# Fitting a two-helix minibinder to the repressor NsrR

A tryptophan in a loop near the start of the target chain is the landmark of this site, which otherwise consists largely of helices bearing hydrophobic side chains and scattered charges. The target is NsrR, an HTH-type transcriptional repressor from Clostridia, and the binder is a 63-residue miniprotein. Nothing here comes from measurement: every structure and outcome is a prediction.

Target sequence: MKRKDNNSGFFLFWRGAIMQLKITTDYAIRIVYYLACRGEVITASELAYELKIPESYIPKITKKLKEANIITACEGIKGGYSLVKKTEDISLFDIISSTEVTMKLNRCLEEDGFCSRNATEHCKVHKILLDVQQTYDNLLKGIKVSEIIKPDADELSE

Starting binder: SDRAIRKLYKKLRALKKAIRKRLRELVRAIEKGKNPKKPLKSIRELLEEFKKTLKALIKAMIS

The two are predicted to dock like this:
Amino acid sequence: MKRKDNNSGFFLFWRGAIMQLKITTDYAIRIVYYLACRGEVITASELAYELKIPESYIPKITKKLKEANIITACEGIKGGYSLVKKTEDISLFDIISSTEVTMKLNRCLEEDGFCSRNATEHCKVHKILLDVQQTYDNLLKGIKVSEIIKPDADELSE
Amino acid sequence: SDRAIRKLYKKLRALKKAIRKRLRELVRAIEKGKNPKKPLKSIRELLEEFKKTLKALIKAMIS
Repeated sequence: MKRKDNNSGFFLFWRGAIMQLKITTDYAIRIVYYLACRGEVITASELAYELKIPESYIPKITKKLKEANIITACEGIKGGYSLVKKTEDISLFDIISSTEVTMKLNRCLEEDGFCSRNATEHCKVHKILLDVQQTYDNLLKGIKVSEIIKPDADELSE
Repeated sequence: SDRAIRKLYKKLRALKKAIRKRLRELVRAIEKGKNPKKPLKSIRELLEEFKKTLKALIKAMIS
């Protein structure tokens, strides 16, 4: 039964990486939050200690965040990381997409435009999956790091 | 707070399963020529709840 897992839209909807956050995605969110709260250059050792992240994971995560232009490394003697962008310009979509293989919910939405259902590019299924994908992406893009680090009304009372 | 975080993780997993189920129902409805409006609305409502729950989880994790 080789065609049971034929990369049809059904089986690609919930590739584990998209709806089940990887531990590295969790750690990436923590790192970005901590850098945003501190507003300064922070060493890999401090990130690991303060965020309870195993040191062996730090290089992997920071590499992905650098490649996504979310953080920058301060090379030379001091060493460490800081944010490249303002916190209102970094979304959860940016962080999650830097650590996940794909954000696409369905194979038909990939760049080559292929649809395994042997439908035209205007098929009803493709159009509706595109709408769902856009809704999902916009929800994540709407969650900014600044929103996460800013206190609630309760926190302002301090 | 660990209790609240575990509850939020469980809610996210339940929402993931519900969204997956509704997506399958949506695609099947379209293939049968049925109106997709109702299942599509349900998916959008579940996605909004997923957003709210994810925000709550992240805030709880960094508190």

Binder helix 1 runs past that tryptophan, target W14, toward target V125 and I128. Helix 2 returns along target V132, Y136 and L92 to Y33. Each variant is built on the best design so far, called the reference, and compared with it. Swaps are always in the binder, and the residues they touch belong to the target.

## 1. F50Y/I62V

On binder helix 2, F50 rests against target M19 and I62 against target Y33. The F50Y/I62V variant shows poorer predicted binding and is dropped.

Both new residues keep those partners, but the binder shifts and its R20 leaves target W14. The shift may be the cost, though neither swap can be singled out.

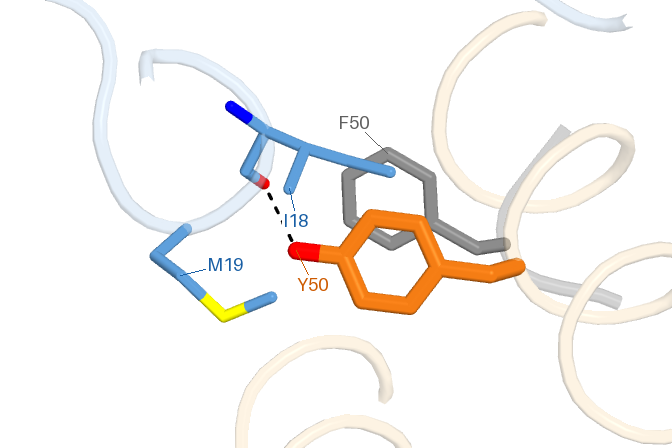
F50Y beside target I18 and M19, with the old side chain gray, the new one orange and target residues blue. Dashes in these pictures mark polar contacts in a single prediction; some don't hold up in repeat predictions, and the text doesn't count them.

## 2. E31V/E48Q

E31, on binder helix 1, forms a salt bridge with target R117, while E48 on helix 2 grazes target L139. The binder with E31V/E48Q is expected to bind far less avidly than the reference, which stays.

No reliable binding arrangement emerges. Valine cannot pair with arginine, so the missing salt bridge is a plausible cause, but two negative charges disappear together.

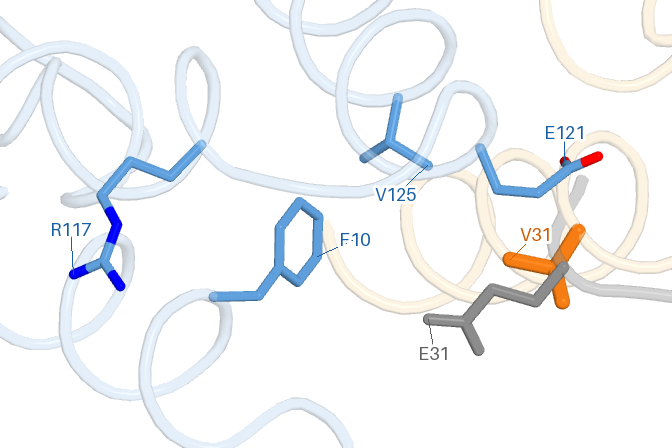
E31V with target F10, R117, E121 and V125.

## 3. P36E/I43R

Early in binder helix 2, P36 lies against target I128 and I43 against target V132. Under P36E/I43R, predicted affinity moves sharply downward, and the pair is discarded.

The placement of the binder becomes uncertain. Both swaps bring a charge to a hydrophobic partner, which probably gives up water contacts for little return.

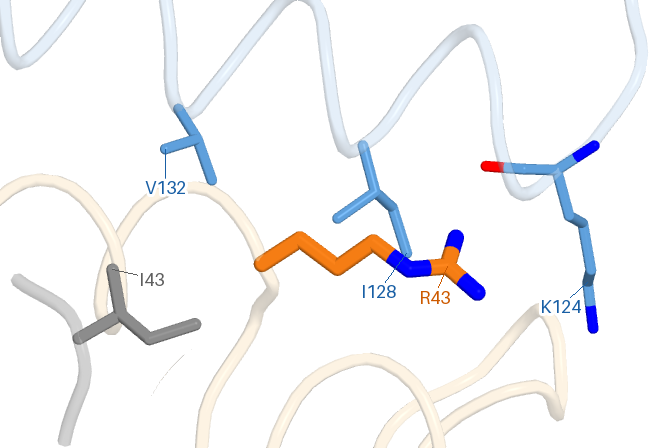
I43R, overlaid on the earlier design's pose, with target K124, I128 and V132.

## 4. I30V/I62V

I30, late in binder helix 1, nestles among target K124, V125 and I128, and I62 meets target Y33. This variant's affinity probably rises above that of the reference, and it becomes the new reference.

Both valines keep the same partners with one carbon fewer, while binder I43 loses target V132. The contacts do not explain the gain. I62V also appeared in variant 1, so it does not guarantee an improvement.

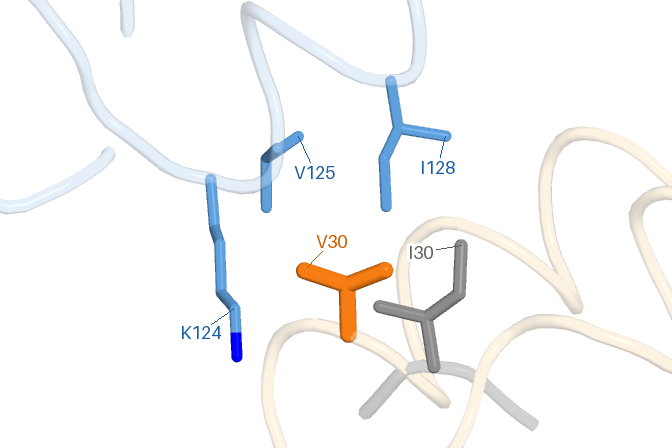
I30V among target K124, V125 and I128.

## 5. L23K

In the current reference, L23 on binder helix 1 leans on target V132. Relative to the reference, L23K seems to disfavor formation of the modelled complex, so leucine stays.

The lysine only brushes target L105, N106 and V132. Binder V30 also loses target I128, and binder E31 its salt bridge to target R117. A charge in this mostly nonpolar spot appears to unsettle the end of the helix.

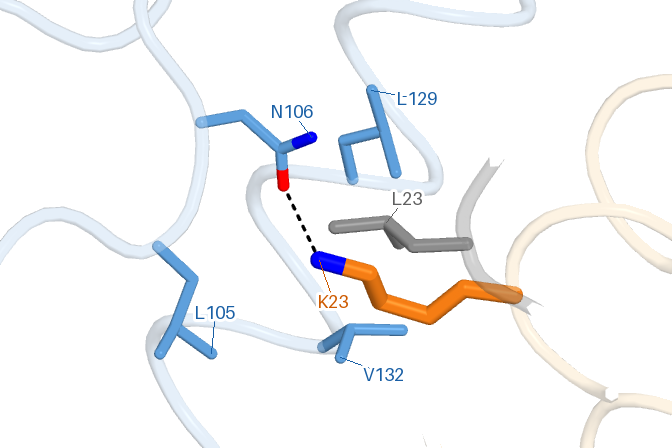
L23K with target L105, N106, L129 and V132.

## 6. Y9M/K16A/L23A/K51H

On binder helix 1, Y9 lightly touches target D26, K16 skims target Q20 and L21, and L23 contacts target V132. K51 on helix 2 lies across target L139 and I143. Carrying all four swaps, the design is predicted to be a much weaker binder, and none is kept.

The complex has no dependable geometry. Losing the leucine's bulk at position 23 would fit variant 5, but any of the swaps could contribute.

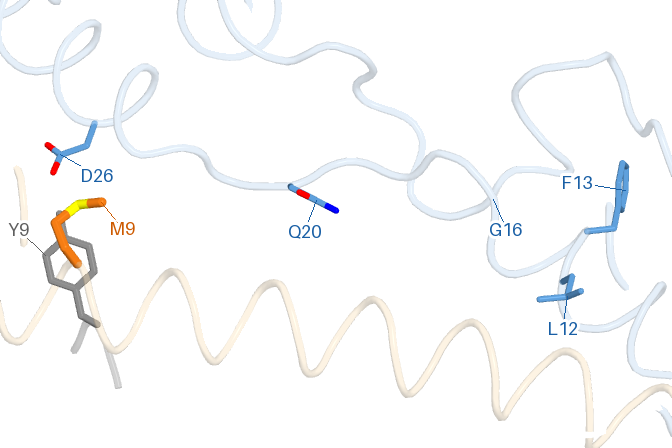
Y9M with target L12, F13, G16, Q20 and D26.

## 7. L54K

L54, on binder helix 2, sits against target L92. The L54K variant shows far poorer computed binding and is set aside.

Lysine makes only glancing contact with target I18, L21 and L92. These hydrophobic neighbors offer its amino group no partner, so the swap probably sacrifices good packing while also burying a charge.

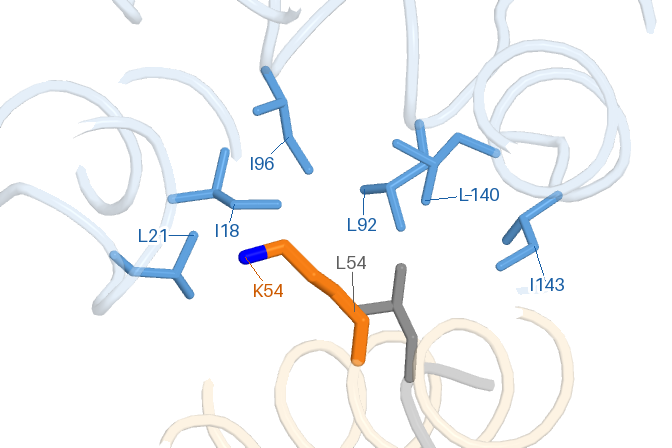
L54K among target I18, L21, L92, I96, L140 and I143.

## 8. K51A

One turn earlier on the binder, K51 stretches over target L139 and I143. The binder with K51A should, by prediction, bind more avidly than the reference, and it takes over that role.

Alanine hardly reaches either residue, but contacts appear elsewhere: binder R24 with target W14, I43 with target V132, and E48 with target L139. Removing a charged chain from a hydrophobic surface may let the whole binder settle better.

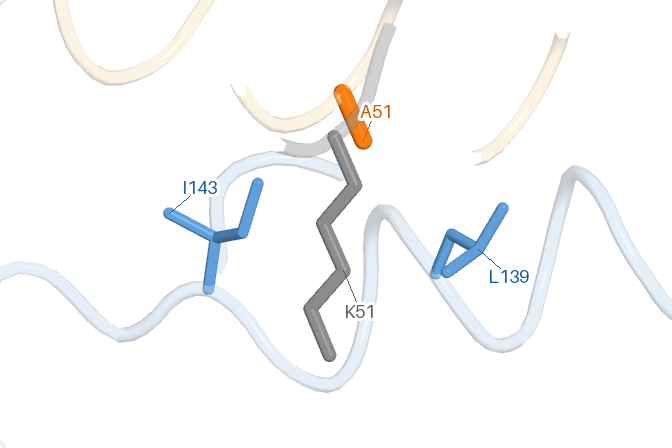
K51A facing target L139 and I143.

## 9. R20M/M61I

R20 on binder helix 1 now contacts target I18, and M61 near the end of helix 2 contacts target R30. Under R20M/M61I, predicted affinity hardly moves, and the reference stands.

Binder M20 lies against target W14 and M19, while I61 retains target R30. The swaps seem to exchange one adequate contact for another, although opposing effects could cancel.

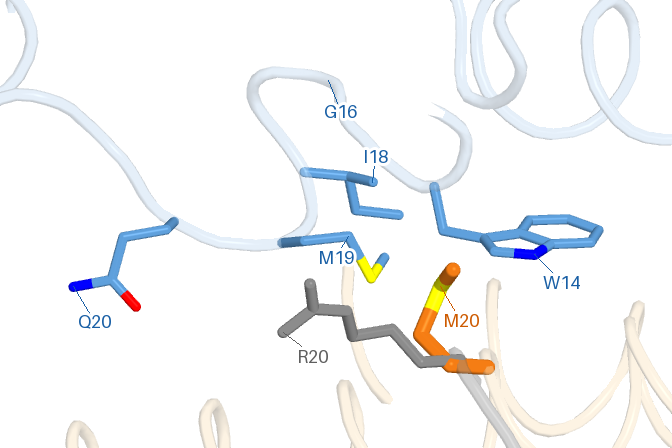
R20M with target W14, G16, I18, M19 and Q20.

## 10. I58A

I58, on binder helix 2, fits among target I29, Y33, L92 and I148. The I58A variant's affinity probably stays level with the reference, so the swap is not adopted.

Alanine keeps only target I148, and other contacts rearrange. Binder L54 trades target L92 for L21, binder M61 picks up target I29, and binder I19 replaces R24 on target W14. This repacking may compensate, so a well-surrounded residue need not be indispensable.

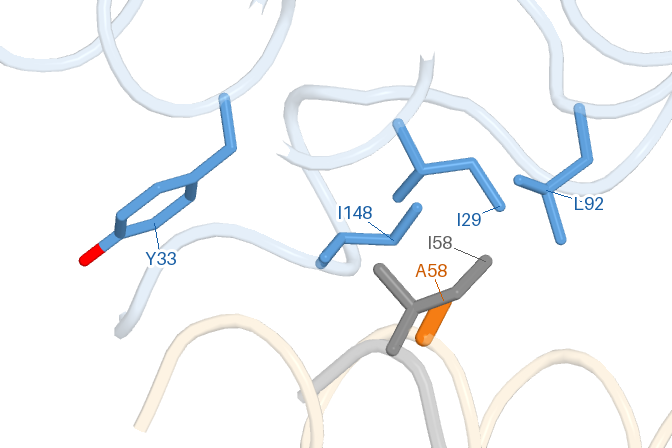
I58A with target I29, Y33, L92 and I148.

## 11. I19L/L26Q/E48Q/K59Y

On binder helix 1, I19 meets target M19 and L26 meets target I128. On helix 2, E48 touches target L139 and K59 target I148. Relative to the reference, these swaps seem to strongly disfavor the predicted complex and are left behind.

Binder Q26, Q48 and Y59 keep their partners, Y59 adds target P151, and L23 gains target L129. However, binder L19 merely grazes target F13, R24 loses target W14, and V30 loses target V125. A polar amide against target I128 is one suspect among several.

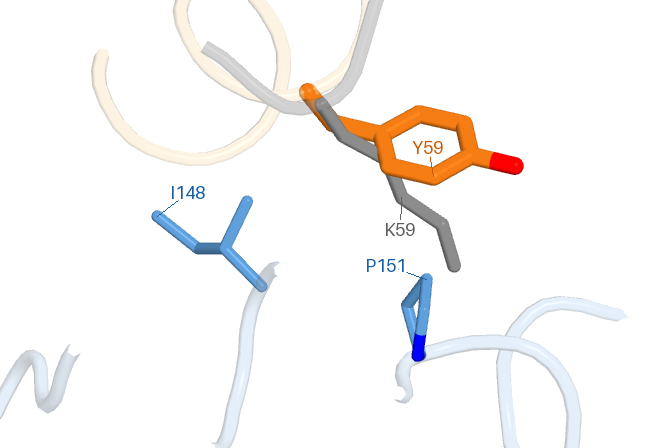
K59Y beside target I148 and P151.

## 12. E31L/L40Y

Binder E31 pairs with target R117, and L40 on helix 2 sits loosely by target I128, D131 and V132. Carrying E31L/L40Y, the design is expected to be a far weaker binder, so the reference holds.

Binder L31 settles on target E121 and V125, and Y40 on target D131 and V132. The salt bridge is gone, binder R24 leaves target W14, and P36 leaves target I128. Losing the glutamate echoes variant 2, though the bulky tyrosine may also displace the binder.

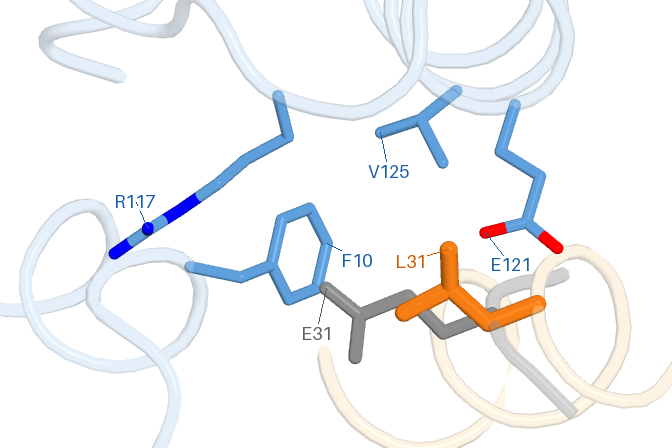
E31L with target F10, R117, E121 and V125.

## 13. K16G/R24D/I43V/F50Y

On binder helix 1, K16 contacts target M19 and R24 target W14. On helix 2, I43 contacts target V132, and F50 target M19 and Y136. This variant shows better predicted binding, and all four swaps enter the reference.

Binder D24 hydrogen-bonds to target W14, and Y50 hydrogen-bonds to the backbone of target A17 while resting on I18. V43 keeps its partner, and G16 only skims the loop. Binder Y9 also gains packing with target D26, and I19 with target I18.

The new hydrogen bonds may steady the loop, but no swap is tested alone. F50Y was part of a setback in variant 1, so its value may depend on its surroundings, perhaps the room left by glycine.

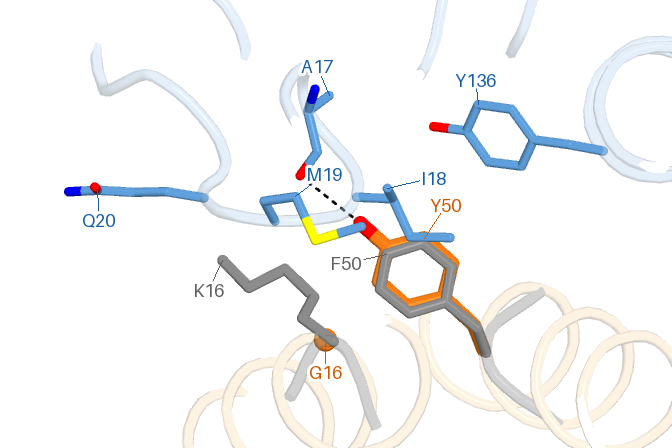
F50Y and K16G with target A17, I18, M19, Q20 and Y136.

## 14. D24R/V27I/R44K/I58V

On binder helix 1, D24 bonds to target W14 and V27 touches target W14 and V125. On helix 2, R44 pairs with target D131 and I58 contacts target I29, Y33, L92 and I148. The binder with these swaps is modelled to bind about as avidly as the reference, which remains.

Binder R24 finds no lasting partner, I27 contacts target V125 and L129, K44 preserves the salt bridge, and V58 keeps its neighbors. Contact with target W14 recedes, but binder L23 gains target L105 and V132, and Y50 bonds to the backbone of target M19. Gains and losses may balance.

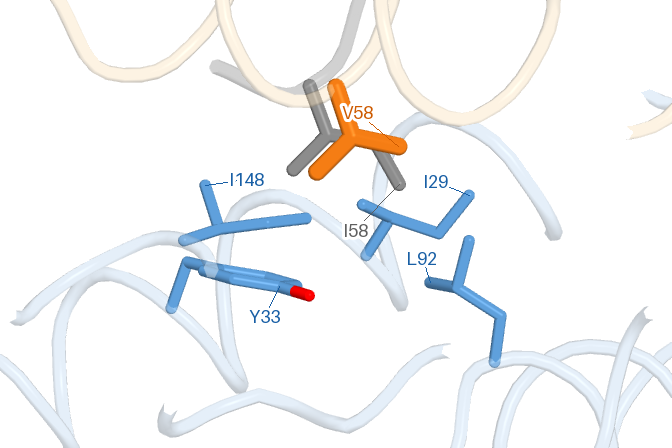
I58V among target I29, Y33, L92 and I148.

## 15. P36A/A51I

On binder helix 2, P36 rests on target I128, while A51 scarcely reaches target L139 and I143. Under P36A/A51I, computed affinity stays essentially where it is, and neither swap is retained.

Binder A36 has no stable contact, whereas I51 packs against target L139, L140 and I143. There is evidently room at position 51, suggesting that lysine's drawback was its charge more than its size.

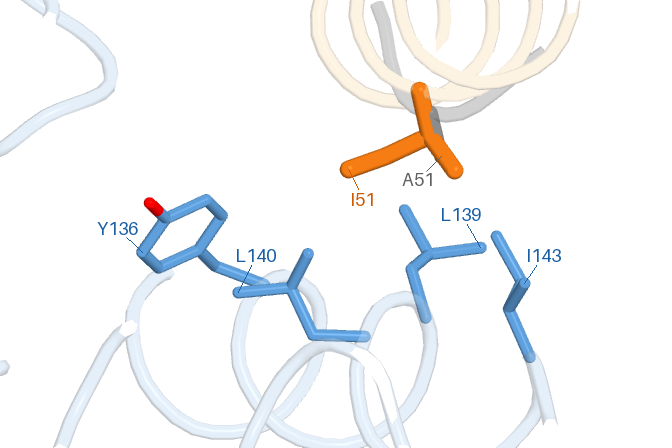
A51I with target Y136, L139, L140 and I143.

## 16. L26F/V62A

L26 on binder helix 1 contacts target I128, and V62 on helix 2 contacts target Y33 and C37. This variant's affinity probably sinks far below that of the reference, and it is rejected.

Binder F26 spreads over target V125, I128 and L129, but V27 loses target V125, and V30 loses target K124 and I128. Binder A62 gives up target C37 while adding a backbone hydrogen bond to Y33. The ring may pry its neighbors away, although the smaller alanine could share the blame.

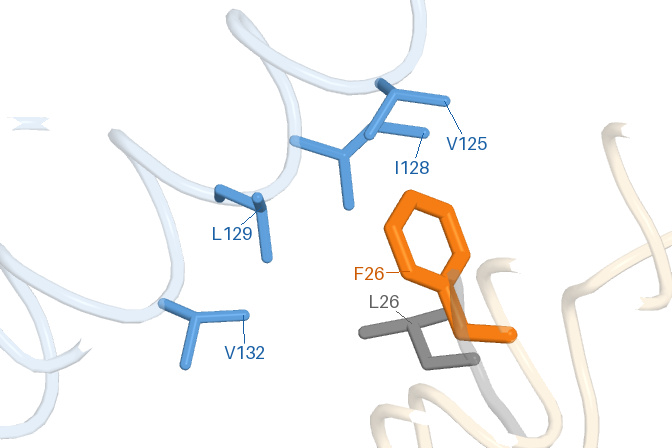
L26F with target V125, I128, L129 and V132.

## 17. R13Y

R13, on binder helix 1, makes no consistent contact with the target. Relative to the reference, R13Y seems to leave the modelled complex about as favorable, so arginine stays.

Tyrosine finds no steady partner either, which likely explains the indifference.

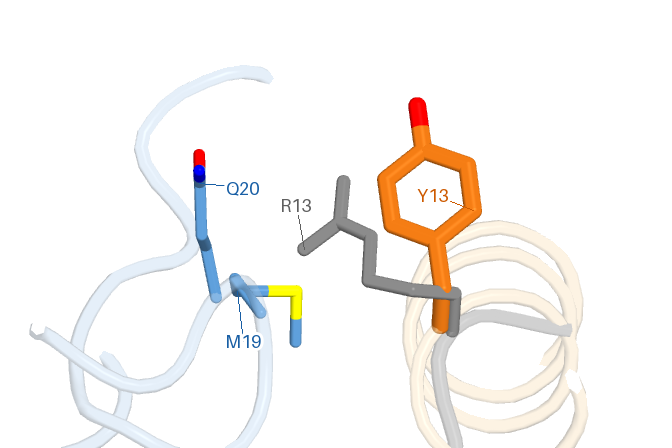
R13Y with target M19 and Q20.

## 18. L47Y/I58Q

On binder helix 2, L47 lies against target T135 and Y136, and I58 against target I29, Y33, L92 and I148. Carrying L47Y/I58Q, the design is predicted to be a weaker binder, and the reference is kept.

Binder Y47 contacts target I18, V132 and Y136, and Q58 loses target L92. Binder Y50 also loses its bond to target A17, and V30 leaves target I128. The tyrosine may crowd the loop, or the amide may suit its hydrophobic pocket poorly.

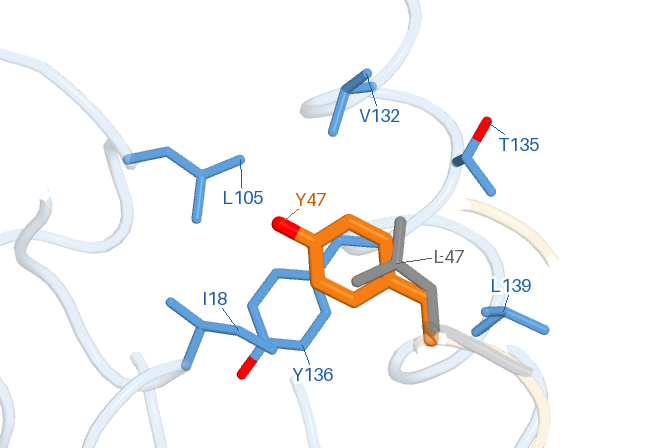
L47Y with target I18, L105, V132, T135, Y136 and L139.

## The resulting design

The best design is variant 13, which carries K16G/R24D/I30V/I43V/F50Y/K51A/I62V. It is predicted to bind far better than the starting design, with a confidently modelled interface.

Final binder: SDRAIRKLYKKLRALGKAIRKRLDELVRAVEKGKNPKKPLKSVRELLEEYAKTLKALIKAMVS

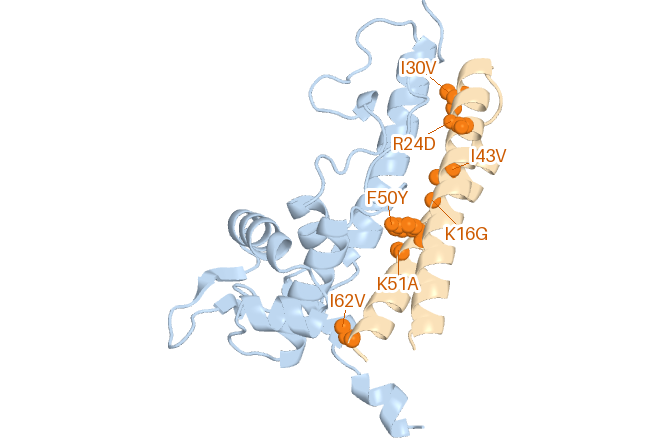
The whole final complex, with the target pale blue, the binder pale orange and side chains that differ from the start as orange spheres.

## What this target wants from a binder

The predictions favor a core of medium-sized aliphatic side chains. Binder L54 against target L92 and binder L23 near target W14 and V132 have the clearest support, since lysine alone at either position lowers predicted affinity. Binder L26, V27 and V30 cover the target patch around V125 and I128, while V43 and L47 continue along target V132, T135 and Y136.

At binder position 51, facing target L139 and I143, the predictions favor an uncharged residue, and alanine suffices. Position 58 accepts smaller nonpolar side chains, valine serves at 62 against target Y33, and position 13 appears permissive.

Polar groups fit where they have partners: binder Y9 with target D26, D24 with target W14, Y50 with the backbone of target A17, R44 with target D131, and K55 with target E147. Their individual contributions are untested. Binder E31 seems worth keeping, as both variants lacking it fare much worse, although each has another swap and its salt bridge is not among the final contacts.

Above all, the predictions argue against charges facing the hydrophobic surface. More tentatively, they disfavor glutamine at binder positions 26 and 58 and aromatic rings at 26, 40 and 47, all tried only alongside other swaps.